# Mutations in a minibinder against a Methanobrevibacter ferritin/DPS domain protein

The target is a ferritin/DPS domain-containing protein from Methanobrevibacter sp.

Target sequence: MRISDATYKQMNNLATLCFDANAIFDNLAYNLDYHYYNRIGKIVHLNIAHIMPEWADLITDQMLLLGGRPTRGAIGEYQEDIKDLKDIFYKILETMFNIRKNCSELIETADLNEDDEVRIFGEDFLKLINPFIKQSEEWLNAIEIMSANDLNIHIEEYTNFITK

Starting binder sequence: SLTFAERAANRRQFAAELKERSRQAPEGHEEIAEDLIRHYVREKGMDSEESVEVMKAIARVIVRNAEKAAAERRRLGLN

The two are predicted to dock like this:
């Protein structure tokens, strides 16, 4: 393969984290729908959870392009009943920061190993993450100024990436 | 390490404490937030990069709202 072993391992780990995030966000979407925050739940399900496998595909496609064989790492079991919208948004934000941290580590590893194509890929991938962090922060601000039920009704007005 | 429930409880406590300190202070809200984040990192085990970034995100919302409230009080001639 045309990538160092260290960079390959970091790429495979980042793809695993995206699949893990899909499981996390699906569980949050189930909680949202079950607790009658169905409009927020639809956005989390379709516009966040379902995007994570697409992010994983970007990573695995790049690995295959460079002659590395992707493998499926273990992901968690996510069974918590999280009812509070602030806690749900905190969990989304925490998960996005974890992906962002690991993306930054991939960039650093690729730079140290002169894997320039992966470094450039990681920088572009980082650009995908930041809008989701920003979106989560905007939802946290909105819940400070309105009720959970009002936010559920008006969530599209506080959502900048709904069509993406 | 901390569980999600423990981190959630710490974040709620952090937010409540920051709101109260920021409400009482006419200025310096960013420094209050930075000091409080350091406290939670050192004393509450909130030391992962993710935990720090989440607390910073919470702080940005609270500090912005506190700065708006302080500016409104000054415009109206209140303490």
């Amino acid at each position: 393969m045309r990538i160092s072993d260290a960079t390959y391992k970091q790429m495979n780990n980042l793809a695993t984290l995206c699949f893990d995030a899909n499981a996390i966000f699906d569980n949050l979407a189930y909680n949202l729908d079950y607790h009658y925050y169905n409009r927020i739940g639809k956005i989390v399900h379709l516009n966040i959870a379902h995007i994570m496998p697409e992010w994983a595909d970007l990573i695995t496609d790049q690995m295959l392009l460079l002659g590395g064989r992707p493998t499926r790492g273990a992901i968690g079991e996510y069974q918590e009943d999280i009812k509070d919208l602030k806690d749900i948004f905190y969990k989304i934000l925490e998960t996005m920061f974890n992906i962002r941290k690991n993306c930054s580590e991939l960039i650093e590893t690729a730079d140290l190993n002169e894997d320039d194509e992966v470094r450039i890929f990681g920088e572009d991938f980082l650009k995908l993450i930041n809008p989701f962090i920003k979106q989560s922060e905007e939802w946290l601000n909105a819940i400070e100024i309105m009720s959970a039920n009002d936010l559920n009704i008006h969530i599209e007005e506080y959502t900048n990436f709904i069509t993406k | 390490s901390l569980t999600f429930a423990e981190r959630a409880a710490n974040r709620r406590q952090f937010a409540a404490e920051l709101k109260e300190r920021s409400r009482q202070a006419p200025e310096g809200h960013e420094e209050i937030a930075e000091d409080l984040i350091r406290h939670y990192v050192r004393e509450k085990g909130m030391d992962s990069e993710e935990s720090v970034e989440v607390m910073k995100a919470i702080a940005r919302v609270i500090v912005r709202n506190a700065e708006k409230a302080a500016a409104e009080r000054r415009r109206l001639g209140l303490n």

All structures and binding outcomes described here are computed predictions, and none has been measured experimentally.

## E to K at position 50

Applied to the starting binder, E to K at position 50 is predicted to be highly detrimental to binding. In helix 3, binder E50 rests against target F97 and N98 and forms a salt bridge with K101. The mutant cannot be placed reliably on the target, plausibly because lysine turns that attraction into repulsion. The starting design remains the baseline.

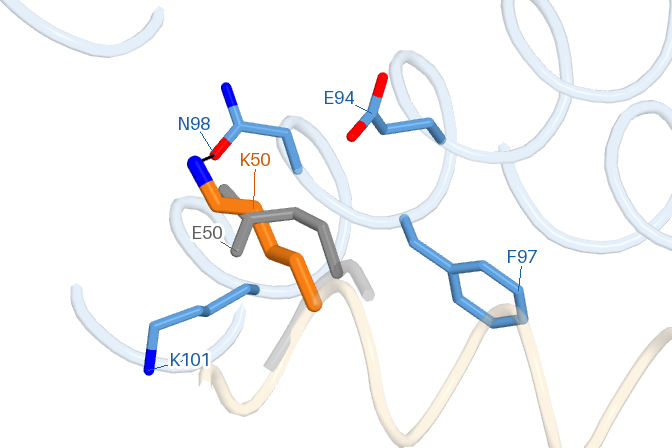
E to K at binder position 50 near target F97, N98 and K101, with the old side chain gray, the new one orange and target residues blue. Dashes in these pictures mark polar contacts in a single prediction; a bond that most other predictions lack is treated as absent in the text.

## A to T at position 57

Under A to T at position 57, predicted affinity goes up. Binder A57, in helix 3, contacts target E137, and threonine keeps this contact while also reaching L93. Its branched side chain may fill the space beside the leucine a little more fully. This mutant becomes the baseline.

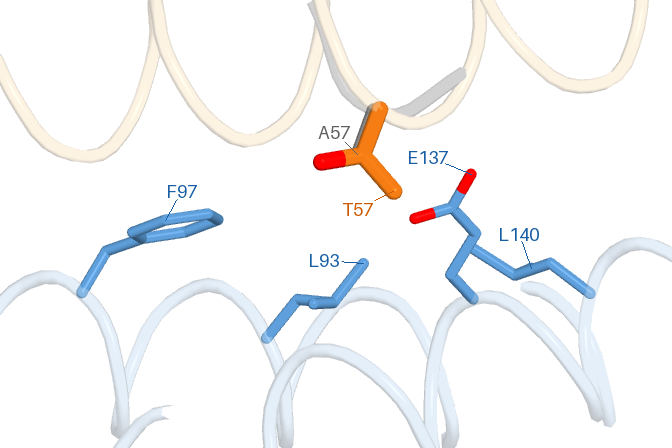
A to T at binder position 57, with target L93, F97, E137 and L140.

## V to L at position 61

The mutant with V to L at position 61 is predicted to bind far worse. Binder V61, in helix 3, lies against target L140 and N141, whereas leucine yields no dependable model of the complex. Both residues are hydrophobic, so the likely difficulty is fitting a longer, differently branched side chain. V61 is retained.

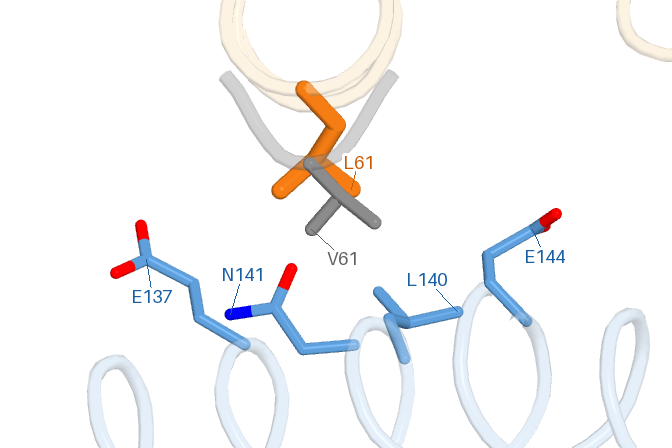
V to L at binder position 61, with target E137, L140, N141 and E144.

## V to N at position 54

Introducing V to N at position 54 is predicted to harm binding severely. Binder V54, in helix 3, nestles among target L93, E94 and F97. With asparagine, the binder's placement becomes uncertain. A polar amide probably pays a cost for leaving water to sit against leucine and phenylalanine. The baseline is unchanged.

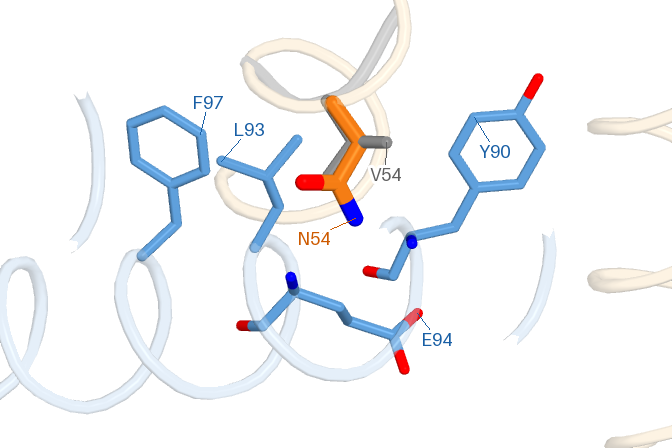
V to N at binder position 54, with the mutant overlaid on the earlier design's pose beside target Y90, L93, E94 and F97.

## A to I at position 8

With A to I at position 8, computed affinity drops sharply. Binder A8, in helix 1, only grazes target D87, and the mutant has no reliable bound arrangement. So light a contact explains little, although a bulky hydrophobic group may crowd the aspartate or shield it from water. Alanine stays.

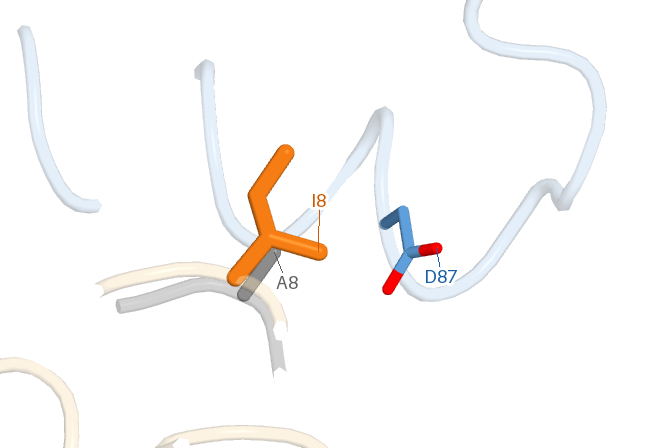
A to I at binder position 8, with target D87.

## V to S at position 61

The mutant carrying V to S at position 61 is expected to bind worse. Serine gives up the valine's packing against target L140 and only brushes N141. Elsewhere, binder E49 comes near the similarly charged target E105. Together with the leucine result, this suggests a site that needs nonpolar bulk of a particular size. The mutation is discarded.

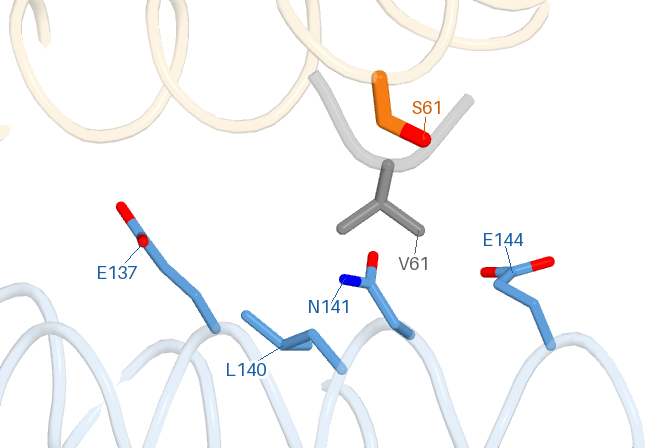
V to S at binder position 61, with target E137, L140, N141 and E144.

## R to H at position 7

In this binder, R to H at position 7 is predicted to be detrimental. Binder R7, in helix 1, forms a salt bridge with target E94 while lying near the positive K91. Histidine, shorter and mostly uncharged, makes only marginal contact with E94. Losing the bridge apparently outweighs any relief from repulsion, and R7 is kept.

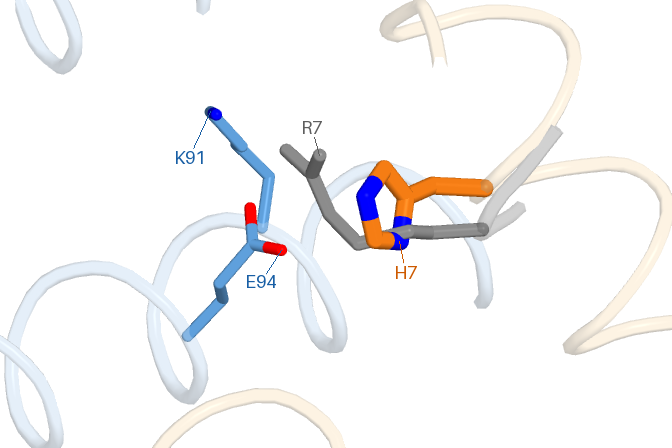
R to H at binder position 7, with target K91 and E94.

## T to Y at position 57

Under T to Y at position 57, predicted affinity holds steady. Tyrosine keeps the contact with target E137, exchanges L93 for Y90 and L140, and hydrogen bonds to N141. Binder E50 also gains contact with target E94.

These gains seem to be offset elsewhere. Binder K19 loses its salt bridge to target E144, although it also escapes the like charge of K86. Binder V61 loses contact with target N141, and binder E49 approaches the negative target E105. The baseline keeps threonine.

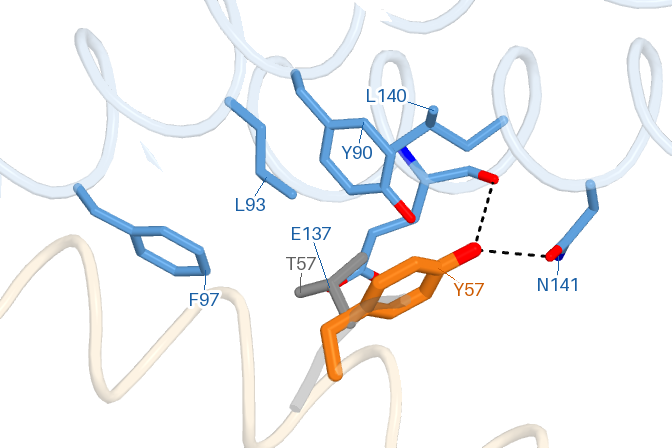
T to Y at binder position 57, with target Y90, L93, F97, E137, L140 and N141.

## R to Q at position 60

The mutant with R to Q at position 60 is predicted to bind much more weakly. Binder R60, in helix 3, forms a salt bridge with target E137, and without it the model finds no convincing complex. Glutamine is polar but shorter and neutral, which suggests that charge or reach is needed here. R60 remains.

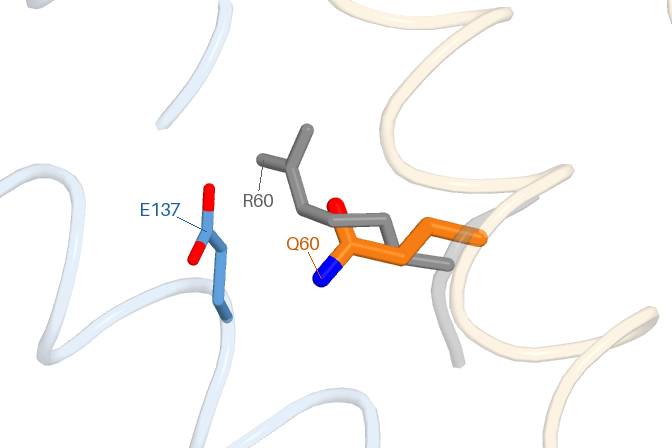
R to Q at binder position 60, with target E137.

## R to Y at position 12

Applied to the baseline, R to Y at position 12 is predicted to be very damaging to binding. Binder R12, in helix 1, makes a salt bridge with target D87. The mutant cannot be positioned with confidence, probably because a rigid, neutral ring is a poor partner for the carboxylate. The baseline stands.

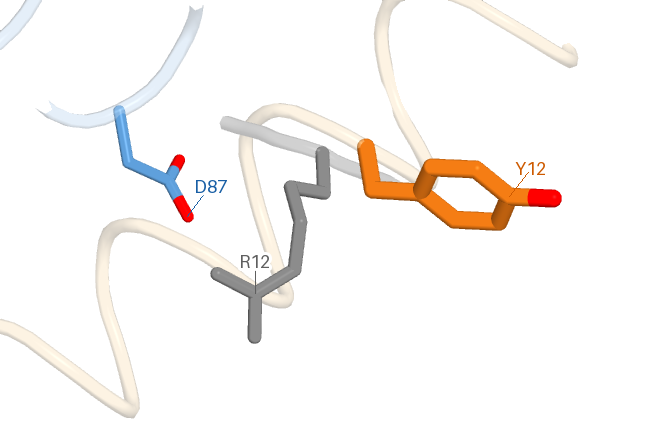
R to Y at binder position 12, with target D87.

## E to P at position 50

With E to P at position 50, modelled affinity rises. In the baseline, binder E50 contacts target F97 and pairs with K101. Proline gives up the salt bridge but sits against F97, N98 and K101. Its compact ring may suit this surface, and proline is often tolerated near the start of a helix, as here. The earlier lysine result therefore seems to reflect more than a lost bridge. This mutant becomes the baseline.

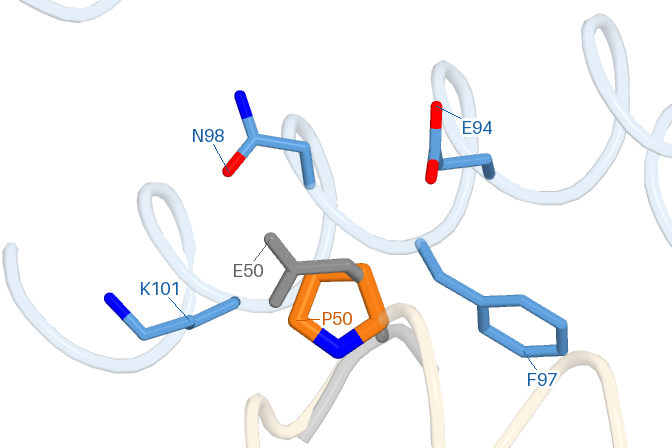
E to P at binder position 50, with target E94, F97, N98 and K101.

## R to E at position 11

The mutant carrying R to E at position 11 is expected to bind about as well as the baseline. Binder R11, in helix 1, lies against target Y90 and forms a salt bridge with E94. Glutamate preserves the Y90 contact but puts a like charge near E94, while binder V54 loses contact with target F97. Tolerance of this charge reversal suggests that the bridge contributes little. The mutation is not carried forward.

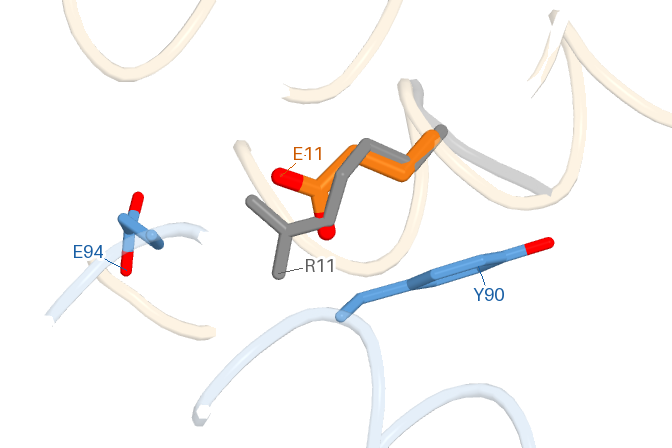
R to E at binder position 11, with target Y90 and E94.

## V to H at position 61

Introducing V to H at position 61 is predicted to be strongly detrimental. Histidine loses the valine's contact with target L140 and scarcely meets N141, so its polar ring appears to fit poorly. The wider interface also shifts. Binder K19 leaves target E144 and K86, and binder F4 trades target E80 for D87. New contacts from binder R11 to target D87 and from binder V54 to target Y90 evidently do not compensate. V61 stays.

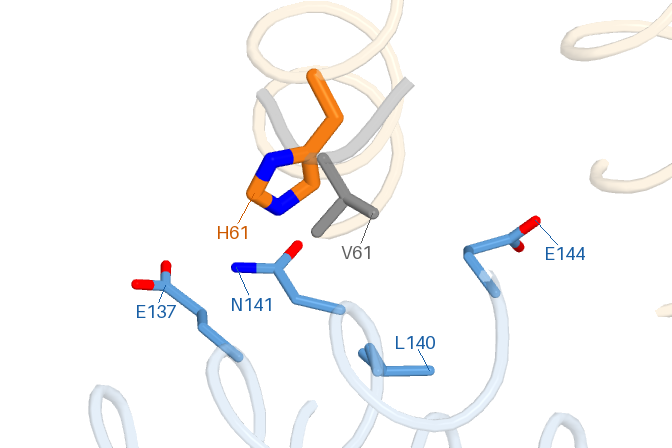
V to H at binder position 61, with target E137, L140, N141 and E144.

## R to F at position 11

Under R to F at position 11, predicted affinity goes up substantially. Phenylalanine keeps the contact with target Y90 and forgoes the salt bridge to E94. Elsewhere, binder N65 gains a hydrogen bond to target N141, and binder F4 leaves target E80. An aromatic ring probably packs against the tyrosine better than either charged side chain, though the new hydrogen bond may also contribute. This mutant becomes the baseline.

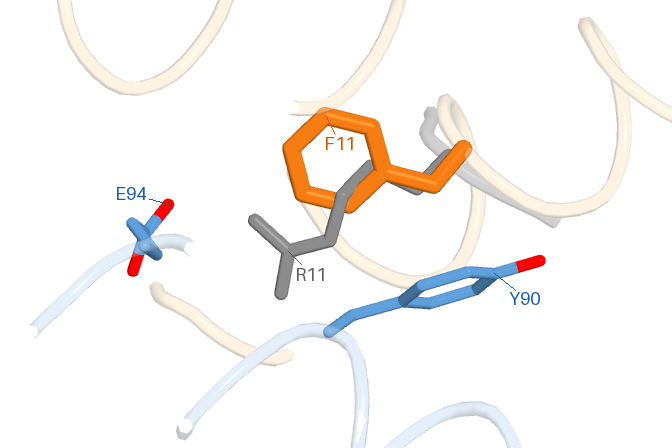
R to F at binder position 11, with target Y90 and E94.

## T to A at position 57

The mutant with T to A at position 57 is predicted to bind about the same. Restored alanine now contacts both target L93 and E137, just as threonine does. Threonine's earlier advantage thus appears to depend on the surrounding sequence, which has since acquired P50 and F11. The baseline retains T57.

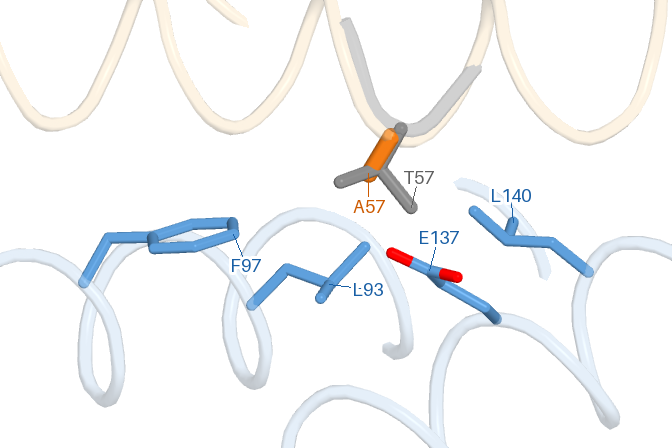
T to A at binder position 57, with target L93, F97, E137 and L140.

## E to Q at position 53

Applied to this binder, E to Q at position 53 is predicted to be neutral for binding. Both side chains extend from helix 3 to rest on target F97, and in the mutant binder A8 also packs against target D87. The F97 contact seems to depend on side-chain shape more than on charge. E53 is kept.

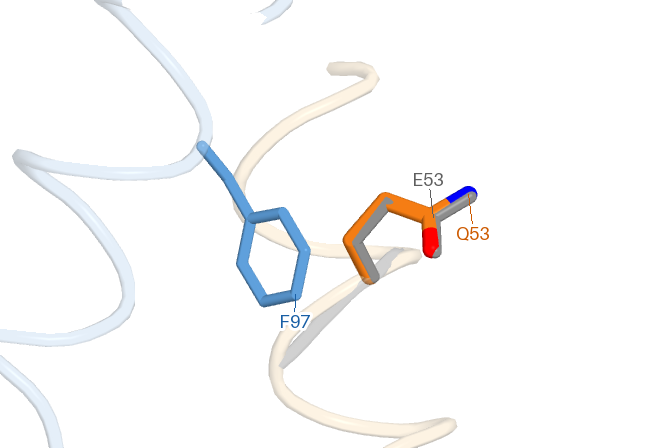
E to Q at binder position 53, with target F97.

## The final design and what the target favors

The best design carries A to T at position 57, E to P at position 50 and R to F at position 11. Its interface is modelled with confidence, and it is predicted to bind far better than the starting binder.

Final binder sequence: SLTFAERAANFRQFAAELKERSRQAPEGHEEIAEDLIRHYVREKGMDSEPSVEVMKTIARVIVRNAEKAAAERRRLGLN

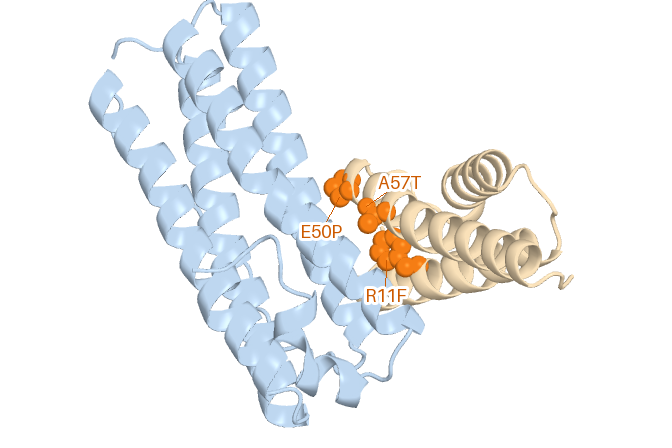
The final complex, with the target pale blue, the binder pale orange and side chains that differ from the start as orange spheres.

The predictions favor close nonpolar packing on target Y90, L93, F97 and L140. On the binder, this means an aromatic ring at position 11 against Y90, proline at 50 against F97, and valines at 54 and 61. Position 61 appears especially selective, since leucine, serine and histidine all weaken predicted binding. Binder F4, I58, K19 and N65 also contact the target but are not tested by mutation.

Around this packing, the predictions favor binder arginines at 7, 12 and 60, paired with target E94, D87 and E137 respectively. Not every salt bridge is needed, as those from positions 11 and 50 can be traded for packing. Position 57 accepts alanine, threonine or tyrosine, and position 53 accepts glutamate or glutamine. The changes to avoid are a positive charge at 50 beside target K101, a polar residue at 54, a bulky hydrophobic residue at 8, and removal of any of the three paired arginines.